Interviewer: How does an antibody grip a surface where acids and arginines sit right beside exposed hydrophobic side chains? That is the problem at this site, spread over strands and loops of a DUF5666 domain-containing protein from Bacillaceae.

The target sequence is: MGDKNDAVRVSFEGRIEELLDNRAIVQVEKGNFSGRVLVDLSVNETETFQVGDKIKVEYDGQVRESDPAQINTLSVKGME

The starting antibody Fv is: VH: EVQLVESGGGLVKPGGSLKLSCTASGFTFSSYHMSWVRQTPEKRLEWVAFINKGGGNTYYPDTVKGRFTISRDNAENTLYLQMSSLKSEDTAIYYCARLDDFSFGYWGLGTTLTVSS VL: DIQMTQSPSSLSASLGGRVTITCKASQDVFLLVAWYQHKPGKGPRLLIHYASRLAPGIPSRFSGSGSGRDYSFSISNLEPEDVATYYCLQSKYPYSFGAGTKLELK

Modelled complex:
């Protein structure tokens, strides 16, 4: 409805397989879905990412099925 | 090599029904999302149906929603399109297409549906 | 609904030449644009995906570029086999094709 102030936030962990300008194809390794997903890295204005990096991604819970899947990326951060 | 072979096209009167098939080979069929895309007599390309790799989710444009049903049999490597309440606007060449990297990467040769009185 | 406005509708060009085809999306499609070659009696052939990436086996004389709403596709060193109709596709939401460009050789 039009009154909601809090967005749904869901997270997953994945590994960057490919960089596409300011986005990445990420293989999901831990979370509530599997496969490859397109992640908008530009939402993180401070970190630099490389192929092979493990990242934690937040999104709004909506997944458009394709391969890679499409999401609305809310946040990204690097992981160890 | 990837091959997609459509069949089942023909001539149907308005209001009729027809089921198309697409047999896939040369790849692991159950690993890919699939679609039907048609080319109208005016040479326009239109997406008409999508099914995810497992068969559990399907999507359609409003122009065919409620009249067309996409399905798949992963054991038989076959994609289907059940069409009903056919209209003259559905006259087209129907292509089976494999989803690759956001796009339709491999297509069959098509099968022709003509809806005419 | 995202419209893809493709220009021009037809082209005539000489062997060895270069042509450029454009597609303008009605809203940002975030590089989710593909380009196809289509010849009668065959299925469409993917040439370019993600706006600028060559599909496997496609010669580098085909190229794509663009961002936002504005996308271009070019063929250099035109060959007789390039006679075909070319289509853009957006796959941001859900799928829509441009109207096509028929390429002929002089």
């Amino acid at each position: 409805m039009g009154d909601k102030n809090d967005a749904v936030r869901v997270s997953f962990e994945g590994r960057i397989e490919e960089l596409l300008d300011n986005r990445a194809i990420v293989q999901v390794e831990k979370g509530n879905f599997s496969g490859r997903v397109l992640v908008d890295l530009s939402v993180n204005e401070t970190e630099t990412f490389q192929v092979g990096d493990k990242i934690k991604v937040e999104y709004d819970g909506q997944v458009r099925e394709s391969d890679p899947a499409q999401i609305n990326t809310l946040s990204v951060k690097g992981m160890e | 090599e990837v091959q997609l072979v459509e069949s089942g096209g023909g001539l149907v009167k308005p209001g009729g029904s027809l089921k198309l098939s697409c047999t896939a080979s040369g790849f692991t069929f159950s690993s890919y999302h699939m679609s039907w895309v048609r080319q109208t007599p005016e040479k326009r390309l239109e997406w008409v149906a999508f099914i995810n790799k497992g068969g559990g989710n399907t999507y359609y444009p409003d122009t065919v929603k409620g009249r067309f049903t996409i399905s798949r049999d992963n054991a038989e490597n076959t994609l289907y399109l059940q069409m009903s309440s056919l209209k003259s606007e559905d006259t087209a060449i129907y292509y089976c297409a494999r989803l690759d990297d956001f796009s339709f990467g491999y297509w069959g040769l098509g099968t022709t549906l003509t809806v005419s009185s | 609904d995202i419209q893809m406005t493709q220009s021009p509708s037809s082209l005539s060009a000489s062997l060895g030449g270069r042509v450029t085809i454009t597609c303008k999306a009605s809203q940002d499609v975030f590089l989710l644009v593909a380009w196809y070659q289509h010849k009668p009696g065959k299925g469409p052939r993917l040439l370019i995906h993600y706006a600028s990436r060559l599909a496997p086996g496609i010669p580098s004389r085909f190229s794509g570029s663009g961002s936002g709403r504005d996308y271009s596709f070019s063929i250099s060193n035109l060959e007789p086999e390039d006679v075909a109709t070319y289509y853009c596709l957006q796959s941001k939401y859900p799928y829509s094709f441009g109207a096509g460009t028929k390429l002929e050789l002089k």

Designer: Every structure and binding outcome we discuss is a computed prediction, not a measurement. Binder residues are marked VH or VL, and numbering runs sequentially along each chain. At the start, the VH loops meet target E65, S66, D67 and R36, while the VL loops meet target E18, L20, R23 and R64.

Interviewer: The first step is VL Y93F, in CDR-L3, where the tyrosine only grazes target R64. Does it make the antibody bind better?

Designer: No, it is predicted to bind worse, so the tyrosine stays. The phenylalanine brushes target Q70, and VL L32 gains contact with target L38, but VL S91, K92 and P94 all lose their backbone hydrogen bonds to target R64. The hydroxyl may help hold the loop in a shape that receives that arginine.

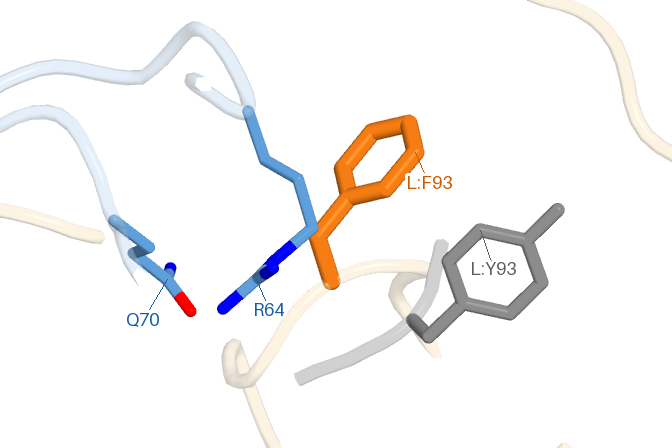
VL Y93F near target R64 and Q70, with the old side chain in gray, the new one in orange and target residues in blue. Each close-up shows one of several predicted models, with close polar atoms joined by dashes; a bond that most other predictions lack is treated as absent in the text.

Interviewer: VH D100T changes a CDR-H3 aspartate that lightly touches target D67. Does it weaken binding?

Designer: No, it strengthens predicted binding and enters the parent sequence, the best design so far, on which each step builds. The threonine only skims target R36 and D67, and VH F102 loses its packing against target Q70, so the contacts don't explain the gain. Possibly the short aspartate holds its carboxylate in an awkward spot.

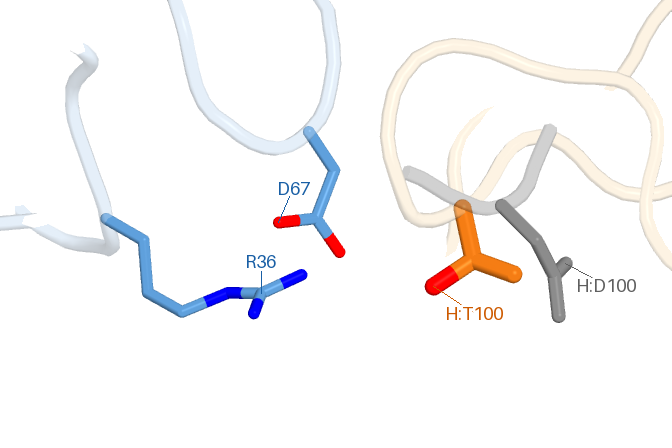
VH D100T with target R36 and D67.

Interviewer: Consider VL F30I/Y95I. The phenylalanine, in CDR-L1, rests on target R23, and the tyrosine, in CDR-L3, grazes target R64 and S66. Is this variant a stronger binder than the parent sequence?

Designer: No, it is modelled as equivalent and is not kept. VL I30 still lies against target R23, which suggests that an aliphatic side chain can serve there. VL I95 has no lasting contact. VH F102 regains target Q70 while VL P94 loses its backbone hydrogen bond to target R64, and these changes may cancel.

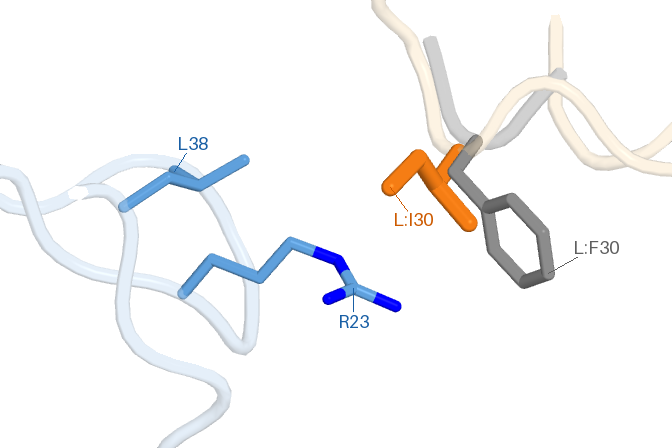
VL F30I with target R23 and L38.

Interviewer: VH H33, in CDR-H1, sits against target S66. How would you rate VH H33N: helps, hurts or neutral?

Designer: It hurts predicted binding badly, so the histidine stays. The asparagine makes only glancing contact with target S66 and D67. It can still form hydrogen bonds, so the likely loss is the reach and flat surface that the ring offers this target loop.

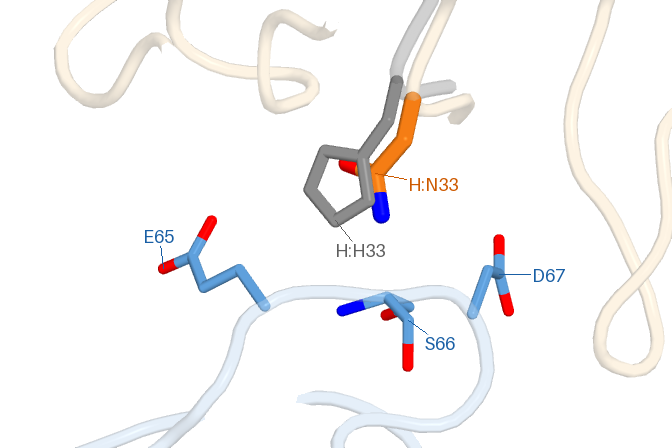
VH H33N beside target E65, S66 and D67.

Interviewer: Next is VH L99M/VL K92D. The CDR-H3 leucine packs against target S66, and the CDR-L3 lysine makes a backbone hydrogen bond to target R64. Does the pair improve complementarity?

Designer: No, computed binding worsens greatly, and both are dropped. VL D92 keeps the backbone bond and adds a salt bridge to target R23, and VH Y59 gains target V63 and R64. But VH M99 finds no steady contact, VH D101 comes close to the like charge of target D67, VL R53 loses target L19 and L20, and VL P94 loses target R64. Those costs seem to outweigh the gains, though neither substitution can be blamed alone.

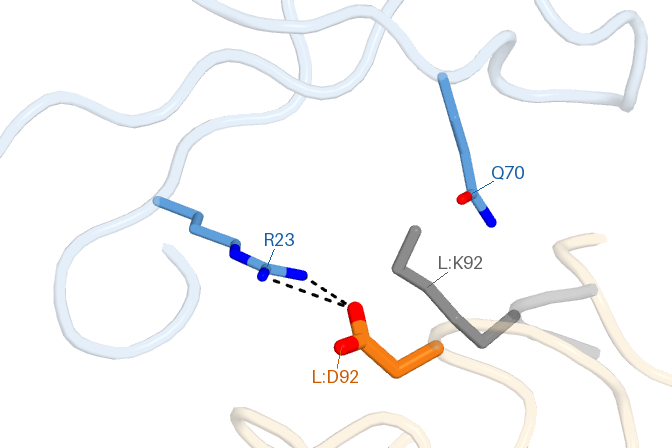
VL K92D with target R23 and Q70.

Interviewer: VH H33S/VL K92D replaces the histidine on target S66 and that same lysine, with its backbone bond to target R64. Is this neutral for binding?

Designer: No, it is predicted to be highly detrimental and is discarded. The complex has no reliable modelled arrangement, so there are no contacts to interpret. Losing the histidine ring is a plausible cause, given the asparagine result, but the aspartate may contribute.

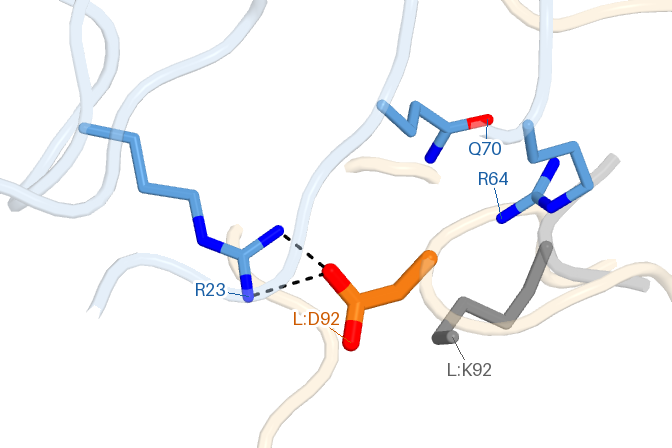
VL K92D with target R23, R64 and Q70.

Interviewer: VH L99E/VL K92E puts glutamates in place of the leucine on target S66 and the lysine bonded to target R64. Does it make the antibody bind better?

Designer: Yes, predicted binding goes up, and both join the parent sequence. VL E92 trades the backbone bond for a salt bridge to target R23, while VH E99 lightly touches target S66 and D67. VH H33 adds a hydrogen bond to the backbone of target E65 and packs against target D67, and VH Y59 settles on target R64. In exchange, VL R53, S91 and P94 lose contacts with target L20, Q70 and R64, respectively. Aspartate also reaches target R23, so the bridge alone is not the explanation. Glutamate's extra length may allow it with less strain, but the credit belongs to the pair.

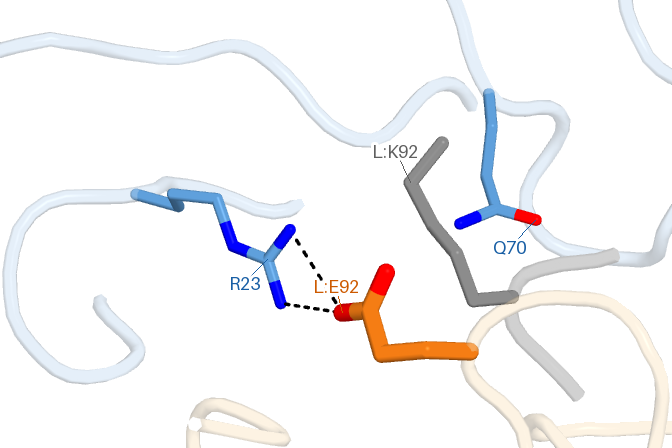
VL K92E with target R23 and Q70.

Interviewer: Now take VH D101E/F102H, in CDR-H3. The aspartate forms a salt bridge with target R36, the phenylalanine covers target L38, P68 and Q70, and both bond backbone to backbone with target D67. Does changing them weaken binding?

Designer: No, binding looks unaffected in the prediction, and the parent sequence stands. VH E101 keeps the salt bridge but loses its backbone bond. VH H102 keeps the phenylalanine's contacts and adds hydrogen bonds to target S66 and the backbone of target P68. VH E99 gains packing on target S66, and VL E92 bonds to target Q70. The new polar contacts may only repay the cost of shedding water.

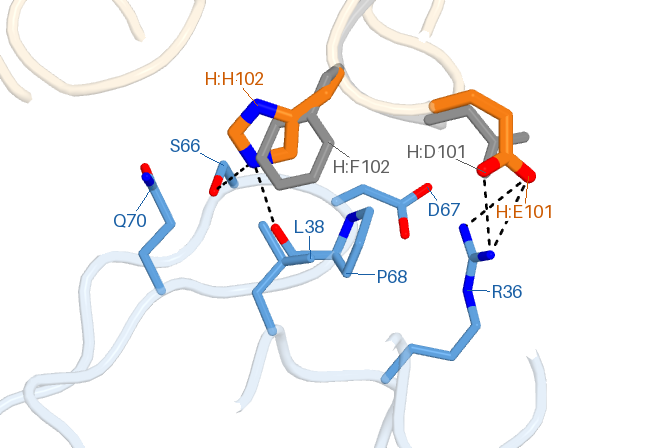
VH D101E/F102H among target R36, L38, S66, D67, P68 and Q70.

Interviewer: In the parent sequence, VH T100 now hydrogen-bonds to target R36 and D67, and VL E92 pairs with target R23. Is the VH T100E/VL E92D variant a stronger binder?

Designer: No, it is expected to be weaker and is set aside. VH E100 loses those hydrogen bonds and merely brushes target D67. VL D92 keeps the salt bridge and adds backbone bonds to target R64 and Q70, but VL F30 loses its backbone bond to target R23. Either loss could matter, and this step cannot separate them.

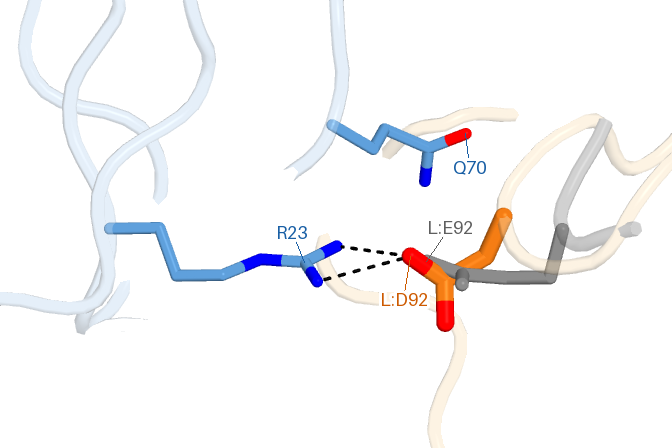
VL E92D with target R23 and Q70.

Interviewer: VH F50L/VL R53I alters a CDR-H2 ring lying on target E65 and a CDR-L2 arginine salt-bridged to target E18. Does it help, hurt or make no difference?

Designer: It comes out neutral in the prediction and is not carried forward. The leucine only grazes target E65 and S66, the isoleucine has no stable contact, and VL F30 loses its backbone bond to target R23. Other residues may compensate, since VH Y59 packs against and hydrogen-bonds to target E65, and VH E99 meets target S66. The bridge to target E18 appears dispensable here.

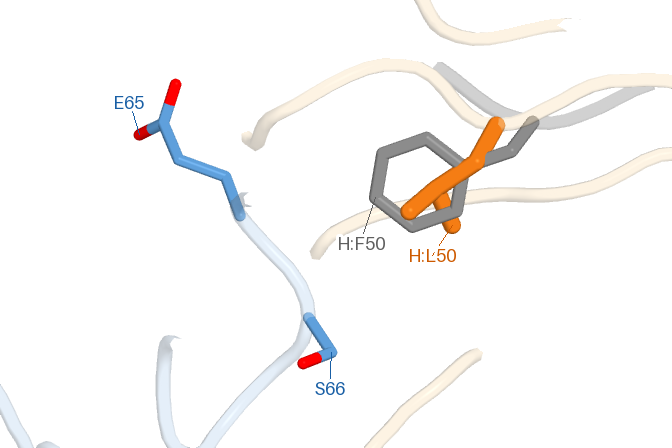
VH F50L with target E65 and S66.

Interviewer: VL L32, in CDR-L1, packs against target L38, and VL Y93 now leans on target R64. Does VL L32A/Y93D improve the fit?

Designer: No, modelled binding worsens sharply, so neither is kept. The alanine has no steady contact, and the aspartate hardly reaches target R64. VH H33 loses its bond to target E65, and VH Y59 comes off target R64. Backbone bonds from VL E92 and P94 to target R64 appear, and VH F102 packs against target D67, but these apparently cannot replace the packing of two large side chains.

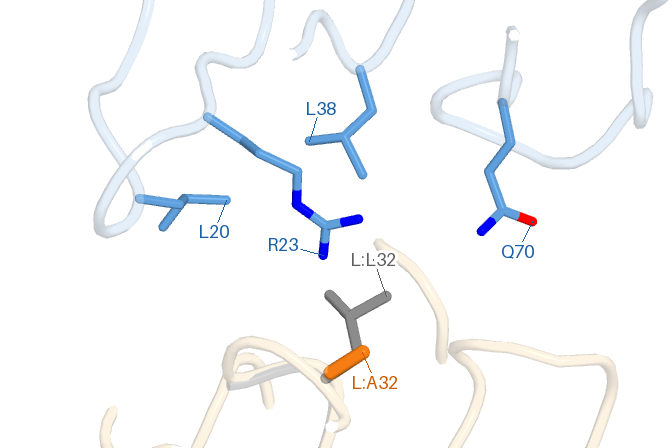
VL L32A with target L20, R23, L38 and Q70.

Interviewer: VL L32D changes only that leucine on target L38. Is it a neutral substitution?

Designer: No, it is computed to be severely detrimental, and the leucine stays. No dependable binding arrangement emerges. My inference is that a carboxylate is costly to bury against a target leucine. Together with the alanine variant, this suggests a need for nonpolar bulk here.

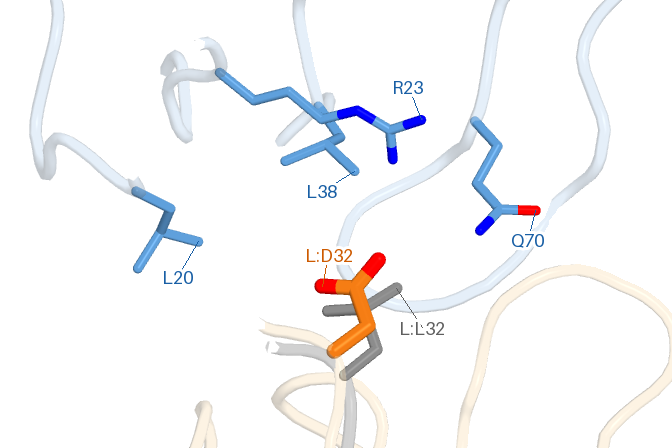
VL L32D with target L20, R23, L38 and Q70.

Interviewer: In VH F102L/VL P94V, the phenylalanine covers target L38, P68 and Q70 and shares a backbone bond with target D67, while the CDR-L3 proline now has no steady contact. Does the antibody bind better with these replaced?

Designer: Yes, predicted binding rises, and both enter the parent sequence. VH L102 keeps the backbone bond but packs only against target P68, and VL V94 just brushes target R64. VH E99 now packs against target S66 and D67, while VH H33 loses its bond to the backbone of target E65. A smaller side chain may let CDR-H3 settle closer, or removing the proline may relax CDR-L3. The contacts don't settle which.

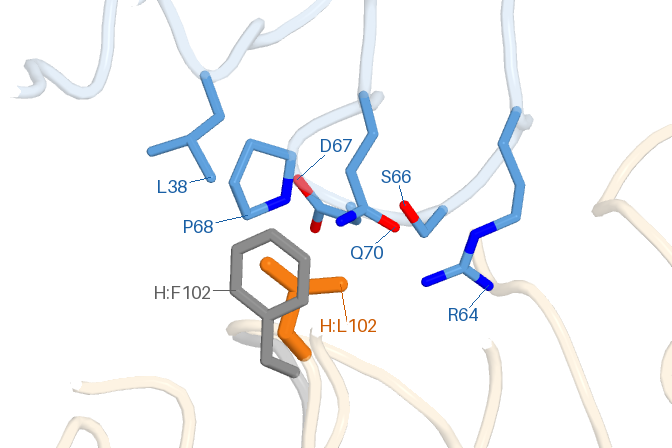
VH F102L among target L38, R64, S66, D67, P68 and Q70.

Interviewer: VH T100E now comes by itself, replacing a threonine hydrogen-bonded to target D67. Does it weaken binding?

Designer: No, predicted binding is about the same, and the threonine stays. The glutamate sits near the like charge of target D67, and VL R53 loses a bond to the backbone of target L19. Negative charge is therefore tolerated here, perhaps because glutamate has more freedom to move than aspartate. This also points toward VL E92D as the liability in their earlier pairing, though the parent sequence has changed.

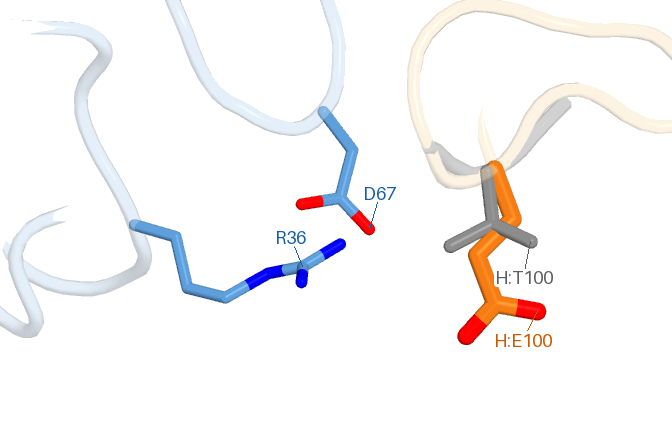
VH T100E with target R36 and D67.

Interviewer: Take VH L102F/VL E92D. The leucine touches target P68 and bonds to the backbone of target D67. The glutamate pairs with target R23 and makes a backbone bond to target Q70. Is this variant stronger than the parent sequence?

Designer: No, it is predicted to be far weaker and is dropped. The phenylalanine recovers target L38 and Q70, and the aspartate keeps only the salt bridge. VH H33 shifts its hydrogen bond from the backbone of target S66 to that of target E65. VH F50 and VL Y93 gain contacts, but VL F30 and R53 lose their bonds to target R23 and L19. The VL F30 bond also vanishes in the earlier VL E92D variant, so the shorter acid may pull target R23 out of position, though it is never tested alone.

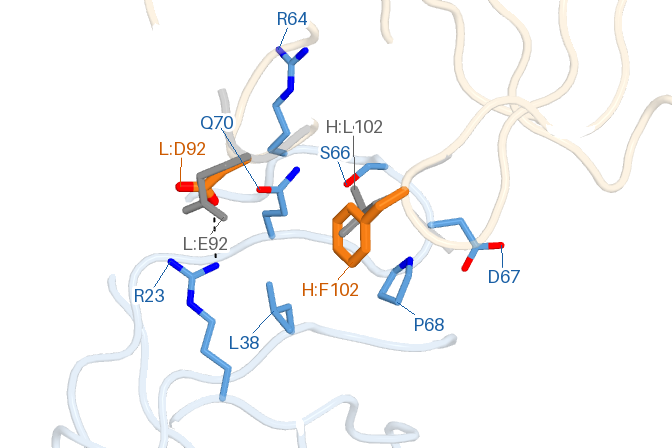
VH L102F/VL E92D among target R23, L38, R64, S66, D67, P68 and Q70.

Interviewer: Which design is best overall?

Designer: The one carrying VH L99E/D100T/F102L and VL K92E/P94V. It is predicted to bind far better than the start, and its interface is modelled with confidence.

Its sequence is: VH: EVQLVESGGGLVKPGGSLKLSCTASGFTFSSYHMSWVRQTPEKRLEWVAFINKGGGNTYYPDTVKGRFTISRDNAENTLYLQMSSLKSEDTAIYYCARETDLSFGYWGLGTTLTVSS VL: DIQMTQSPSSLSASLGGRVTITCKASQDVFLLVAWYQHKPGKGPRLLIHYASRLAPGIPSRFSGSGSGRDYSFSISNLEPEDVATYYCLQSEYVYSFGAGTKLELK

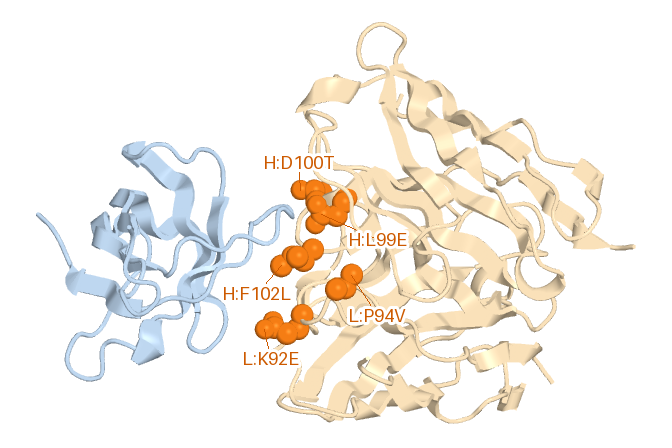
The whole final complex, with the target in pale blue, the binder in pale orange and the side chains that differ from the start as orange spheres.

Interviewer: What does this target want from a binder?

Designer: The predictions favor a close fit around the target loop from E65 to P68. Histidine at VH 33 lies along it, while VH N52, N57 and Y59 hydrogen-bond to target E65. In CDR-H3 they favor glutamate at VH 99, threonine over aspartate at VH 100, and an acid at VH 101 facing target R36. VH 102 bonds to the backbone of target D67 and accepts several side chains, with leucine doing best alongside valine at VL 94.

On the VL side, they favor leucine at VL 32 near target L38 and tyrosine at VL 93. VL L31 and Y50 cover target L20, while a hydrophobic residue at VL 30 and glutamate at VL 92 hold target R23, though that glutamate's benefit is seen together with VH E99.

They disfavor small polar replacements at VH 33, shrinking or charging VL 32, and removing the hydroxyl at VL 93. Aspartate at VL 92 is also best avoided, since every variant carrying it is predicted to bind worse, even when it forms the salt bridge.